Interviewer: The starting design is a nanobody against a bacterial HicA family toxin from a type II toxin-antitoxin system.

Target: MNRRDKLIQKMRNSPSGIRFSEIVSLLQHEGFVLFNRRGSHCTFHRADGRLLTIVRPHGARNTCHPADVRKILEATER

Nanobody: QVQLQESGGGLVQAGGSLRLSCAASGNFDSDDPMGWYRQAPGKEREFVAAINSGGRTIYADSVKGRFTISRDNAKNTVYLQMNSLKPEDTAVYYCASIDKDYWGQGTQVTVSS

With each chain numbered sequentially, how does the binder sit?

Designer: Every structure and outcome here is computed, and no experiment confirms any of them. The binder covers target strands and a neighbouring loop. Its P33, A50, N52, R56 and I58 surround target F35, while framework F47 rests on target H45, A47, D48 and G49. Binder D99 hydrogen-bonds to target N36, and binder D29 forms a salt bridge with target R38, which also has the binder's positive K100 nearby.

Interviewer: The first trial changes N to R at position 52 and I to Y at position 58, both in CDR2. How does binding shift, if at all?

Designer: It is predicted to shift downward. Binder N52 touches target F35 and hydrogen-bonds to its backbone, while I58 lies against target F35 and H45. The variant has no reliable pose. Two larger side chains may crowd this patch, but their effects can't be separated.

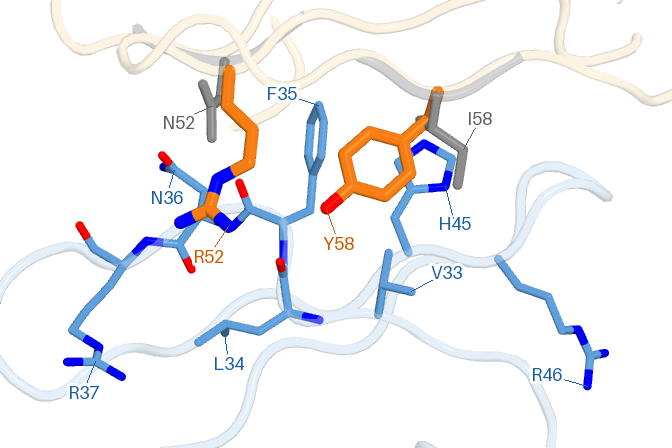
N to R at position 52 and I to Y at position 58, overlaid on the earlier pose near target F35 and H45, with old side chains gray, new ones orange and target residues blue. Dashes in these pictures mark polar contacts in a single prediction; the text goes by what most predictions agree on, which may be fewer bonds.

Interviewer: Do P to F at position 33, in CDR1, and I to Y at position 51, in CDR2, improve binding, or are they a liability?

Designer: Together they are a predicted liability. Binder P33 sits against target F35 and N36, whereas I51 only grazes F35. With both aromatic rings added, the binder's placement becomes uncertain, and neither can be singled out.

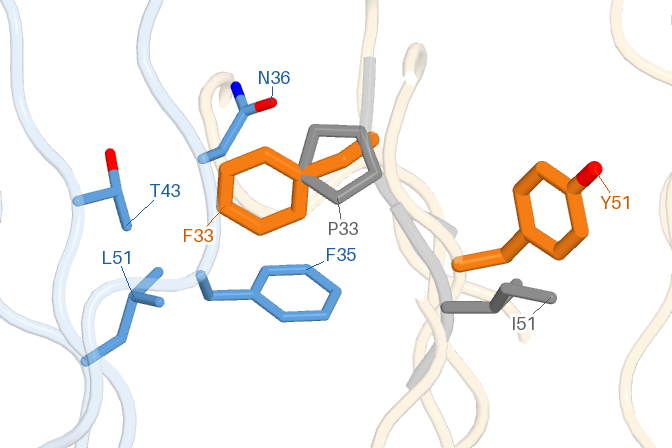
P to F at position 33 and I to Y at position 51, with target F35 and N36.

Interviewer: Classify R to E at position 56, in CDR2, as affinity-enhancing, affinity-reducing or neutral.

Designer: Affinity-reducing, as modelled. The arginine leans on target F35 and hydrogen-bonds to the backbone of target L34. Glutamate yields no dependable pose, perhaps because a negative charge suits an aromatic neighbour poorly.

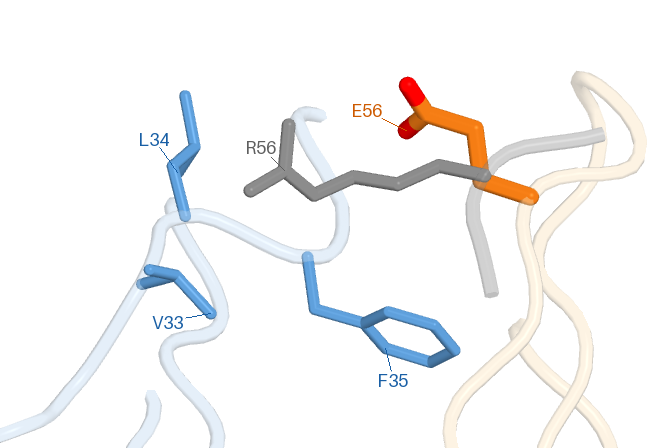
R to E at position 56, beside target V33, L34 and F35.

Interviewer: True or false: I to L at position 51 makes a weaker binder.

Designer: True, it is predicted to be weaker. Isoleucine hardly reaches target F35, yet its isomer leaves the pose unresolved. The contacts don't explain this.

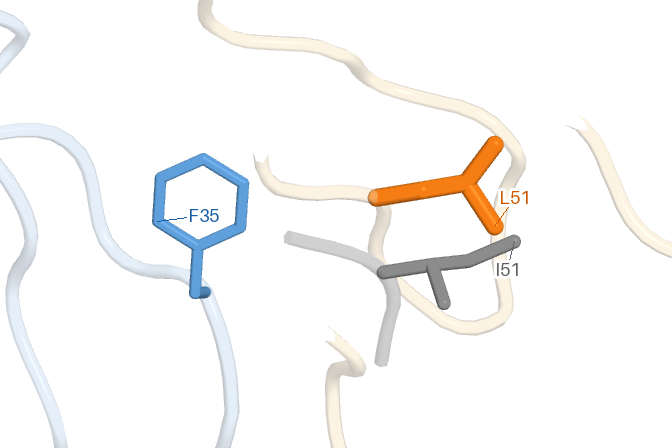
I to L at position 51, with target F35.

Interviewer: Take N to W at position 52, I to M at position 58 and Y to F at position 59, all in CDR2. True or false: they would favor binding over the incumbent, our best design so far.

Designer: False; they are expected to disfavor it. No convincing pose emerges. Binder Y59 only brushes target A47, so I suspect the other replacements, which disturb the hydrogen bond and packing at target F35. This trial isolates none of them.

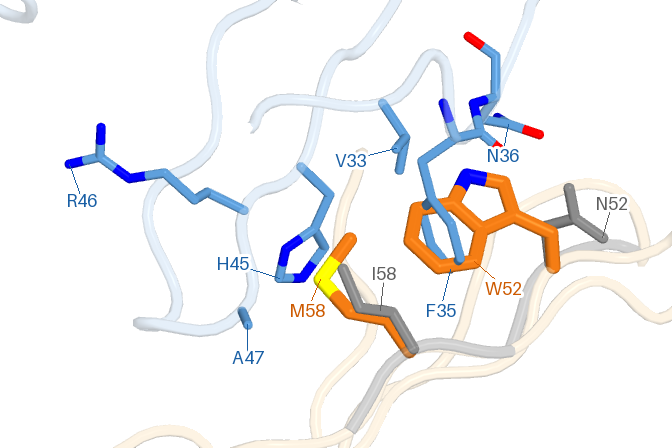
N to W at position 52 and I to M at position 58, overlaid on the earlier pose near target F35 and H45.

Interviewer: How does binding shift with I to V at position 58 alone?

Designer: Downward, in the prediction. Valine is just one carbon smaller, but the pose becomes unreliable. Isoleucine's particular shape may be what fits against target F35 and H45.

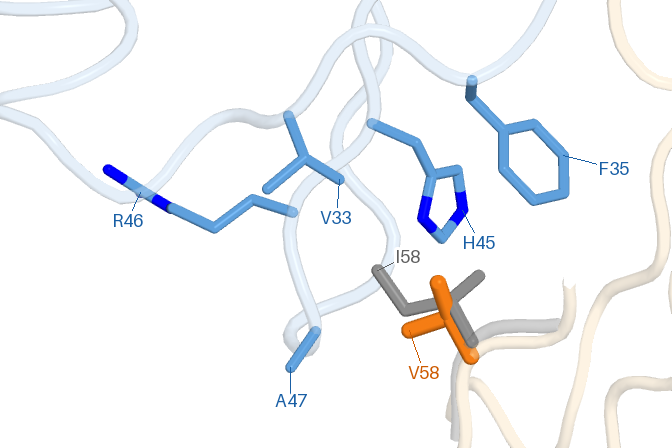
I to V at position 58, near target V33, F35 and H45.

Interviewer: Is T to E at position 57, in CDR2, an improvement or a liability?

Designer: A computed liability. Threonine has only a glancing contact with target F35, and the glutamate variant can't be placed with confidence. So small a contact offers no clear explanation.

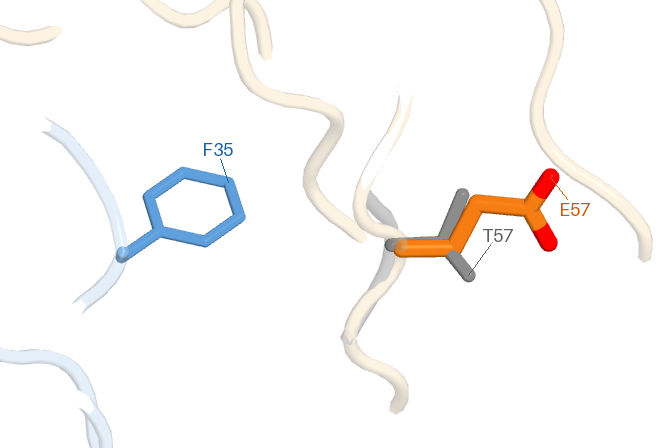
T to E at position 57, overlaid on the earlier pose beside target F35.

Interviewer: How would you classify P to Y at position 33?

Designer: About neutral for predicted affinity. Tyrosine lies against target F35 and N36 just as proline does, so there seems to be room for a ring but no reward. The starting design remains the incumbent.

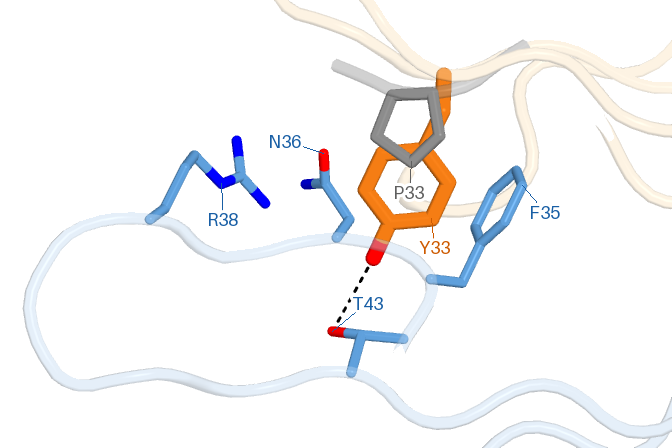
P to Y at position 33, with target F35 and N36.

Interviewer: Next come D to G at position 31, in CDR1, with I to Y at position 98 and D to E at position 99, in CDR3. True or false: the binder becomes weaker.

Designer: False, it is predicted to become stronger, and all three carry forward. Binder I98 scarcely meets target L51, whereas Y98 presses against target F35, H45 and L51 and hydrogen-bonds to H45. The longer E99 keeps the hydrogen bond to target N36 and adds packing and a salt bridge with target R38. Binder K100 no longer sits near that arginine's like charge. Position 31 stays marginal, so CDR3 is the likelier source, though the credit belongs to the set.

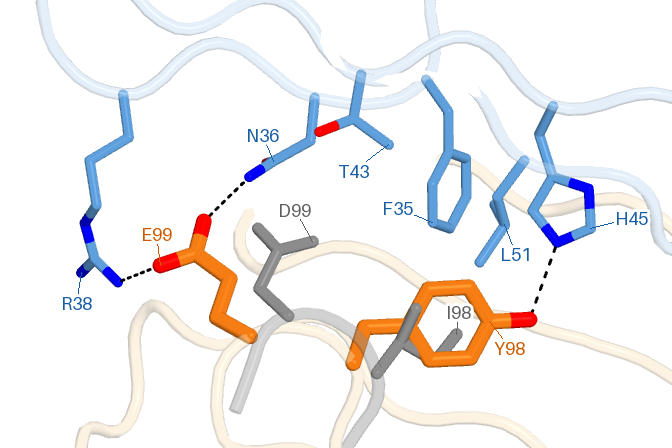
I to Y at position 98 and D to E at position 99, with target F35, N36, R38, H45 and L51.

Interviewer: True or false: relative to this new incumbent, R to L at position 56 would favor binding.

Designer: True, by a large predicted margin, and it is kept. Leucine still rests on target F35, although the hydrogen bond to target L34 disappears, as does a contact between binder I58 and target R46. Given the glutamate result, I infer that this spot prefers an uncharged, hydrophobic partner for F35.

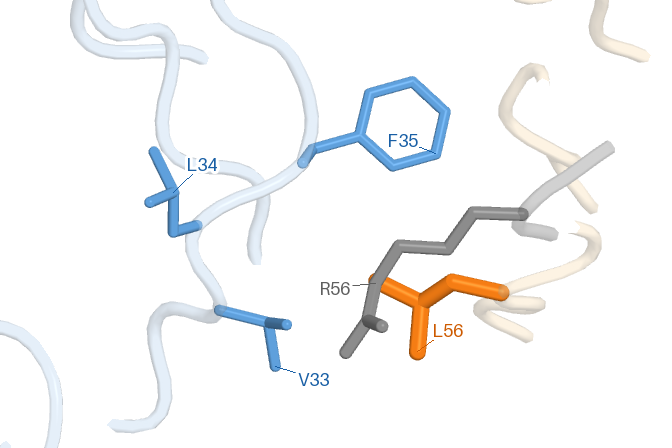
R to L at position 56, beside target V33, L34 and F35.

Interviewer: Which way does binding move with P to Y at position 33 plus E to L at position 99?

Designer: The prediction moves downward. Binder Y33 preserves proline's contacts. L99 still touches target R38 but can form neither the salt bridge nor the hydrogen bond to target N36. Binder Y98 also leaves target F35 and packs less on H45, while I58 regains target R46. Since Y33 was neutral in the starting design, losing the acid is the likelier cause.

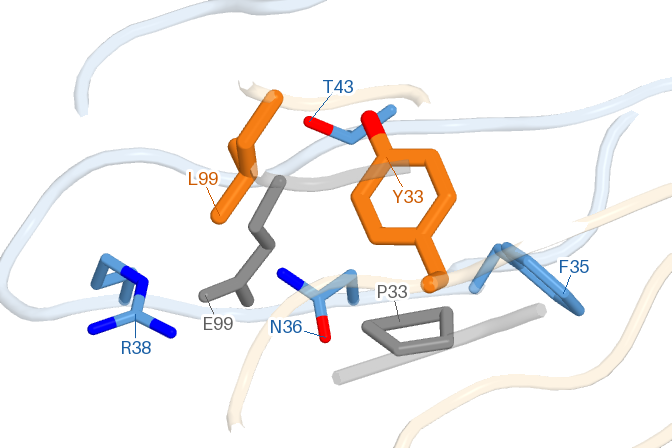
P to Y at position 33 and E to L at position 99, with target F35, N36 and R38.

Interviewer: Do A to L at position 50 and I to L at position 58, both in CDR2, help or hurt?

Designer: They are a large predicted liability. Both original side chains nestle against target F35, and no trustworthy pose survives their replacement. Added bulk at 50 or altered branching at 58 could be responsible.

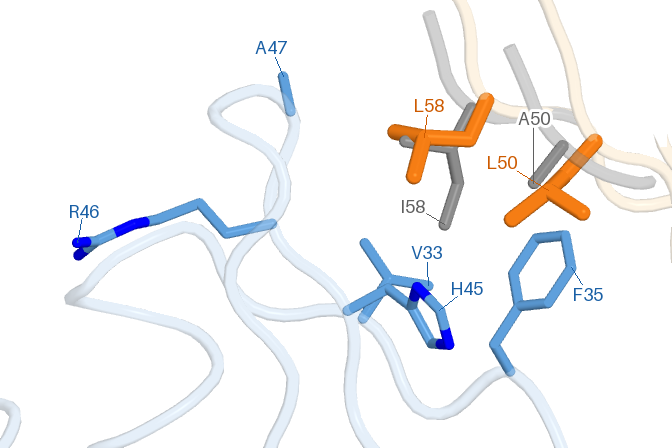
A to L at position 50 and I to L at position 58, near target F35 and H45.

Interviewer: Classify Y to I at position 98 with E to D at position 99.

Designer: Strongly affinity-reducing, as computed. Binder I98 holds only target L51, giving up F35 and H45. D99 retains the hydrogen bond to target N36 and the salt bridge with target R38, but loses its packing there. Binder D32 gains a salt bridge to R38, while K100 returns unfavorably close. G31 is still present, which supports the CDR3 pair as the source of the earlier gain.

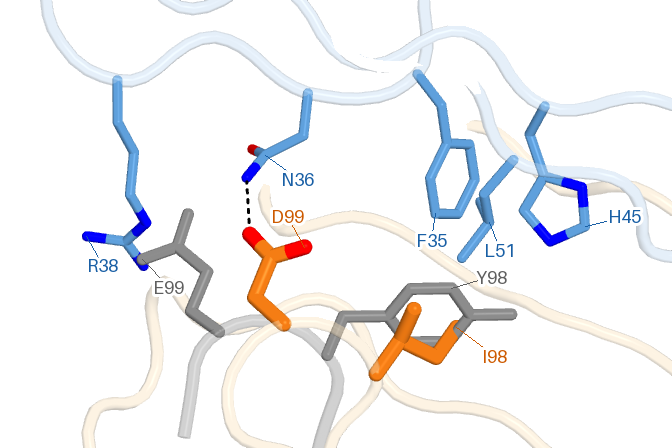
Y to I at position 98 and E to D at position 99, with target F35, N36, R38, H45 and L51.

Interviewer: True or false: I to M at position 51 weakens the binder.

Designer: False; predicted binding barely shifts. Methionine skims target F35 much as isoleucine does, and the incumbent stays.

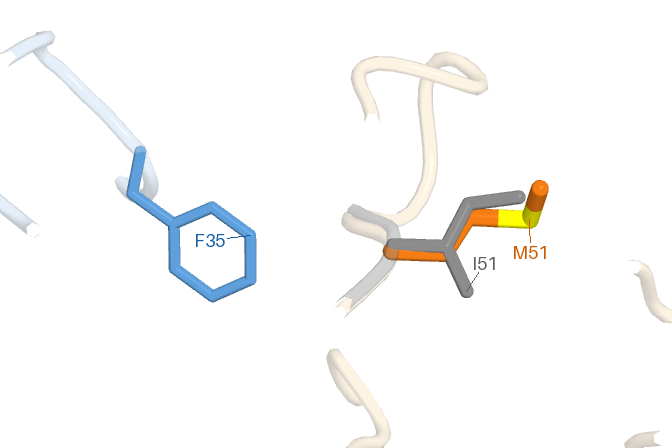
I to M at position 51, with target F35.

Interviewer: True or false: D to H at position 29, in CDR1, with Y to F at position 98 would favor binding.

Designer: False; they are predicted to disfavor it heavily. Binder H29 trades the salt bridge with target R38 for a hydrogen bond and packing. F98, lacking the hydroxyl, loses target H45 and F35, keeps L51, and makes a backbone hydrogen bond to target T53. The whole pose shifts: binder G31, P33 and Y37 find new contacts, but F47 leaves target H45, A47 and D48. Either replacement may have removed an anchor.

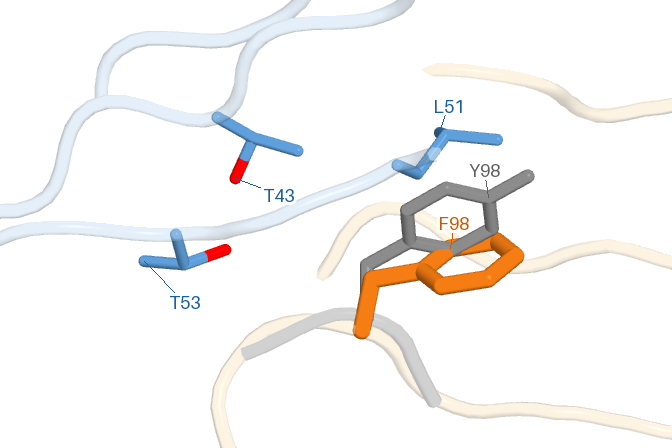
Y to F at position 98, with the old binder overlaid on the new pose near target T43, L51 and T53.

Interviewer: How does binding shift with A to L at position 50 by itself?

Designer: Sharply downward, by prediction, with no settled pose. This replacement is enough to do the damage without a change at 58. The space alanine occupies against target F35 is probably too tight for leucine.

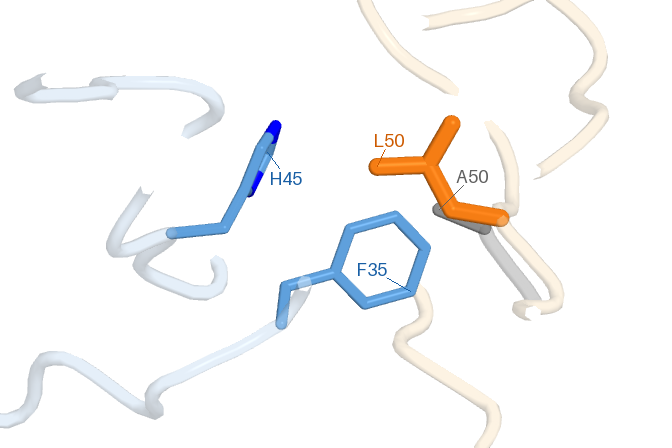
A to L at position 50, near target F35 and H45.

Interviewer: Are I to M at position 51 and D to K at position 101, in CDR3, an improvement or a liability?

Designer: They improve predicted binding, and both are kept. Binder M51 still only grazes target F35, and neither aspartate nor lysine at 101 touches the target consistently. M51 alone was neutral, which points to K101 or the combination, but the contacts don't reveal why.

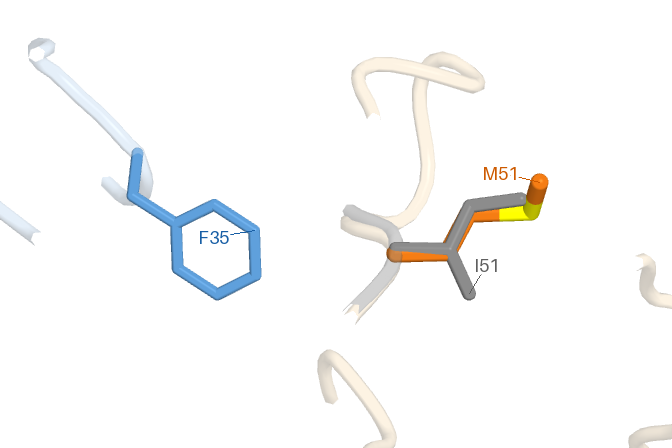
I to M at position 51, shown with target F35.

Interviewer: Which design comes out best overall?

Designer: That last one, with a confidently modelled interface and far better predicted binding than the start. It carries G31, M51, L56, Y98, E99 and K101.

Final sequence: QVQLQESGGGLVQAGGSLRLSCAASGNFDSGDPMGWYRQAPGKEREFVAAMNSGGLTIYADSVKGRFTISRDNAKNTVYLQMNSLKPEDTAVYYCASYEKKYWGQGTQVTVSS

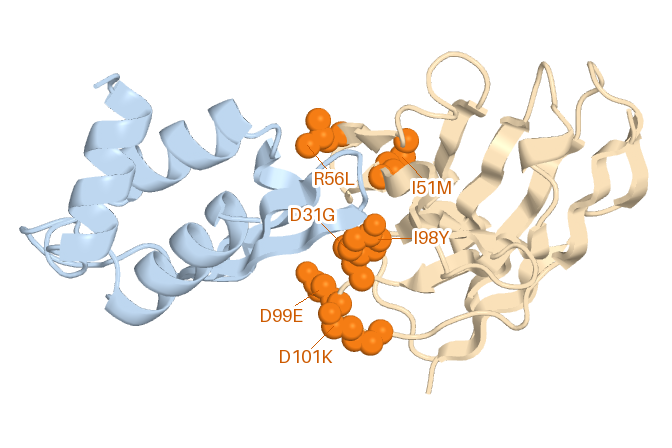
The final complex, with the target pale blue, the binder pale orange and side chains that differ from the start as orange spheres.

Interviewer: What does this target want from a binder?

Designer: The predictions favor a close, largely hydrophobic fit around target F35: binder P33, a small A50, N52 with its hydrogen bond, leucine at 56 and isoleucine at 58. Framework F47 covers target H45 and the adjoining loop. In CDR3, they favor tyrosine at 98, spanning target F35, H45 and L51, paired with glutamate at 99 for target N36 and R38.

They disfavor leucine at 50 or 51, valine at 58, and glutamate at 56 or 57. Judging from combined replacements only, they also argue against enlarging N52, or giving up the tyrosine at 98 or the acids at 29 and 99.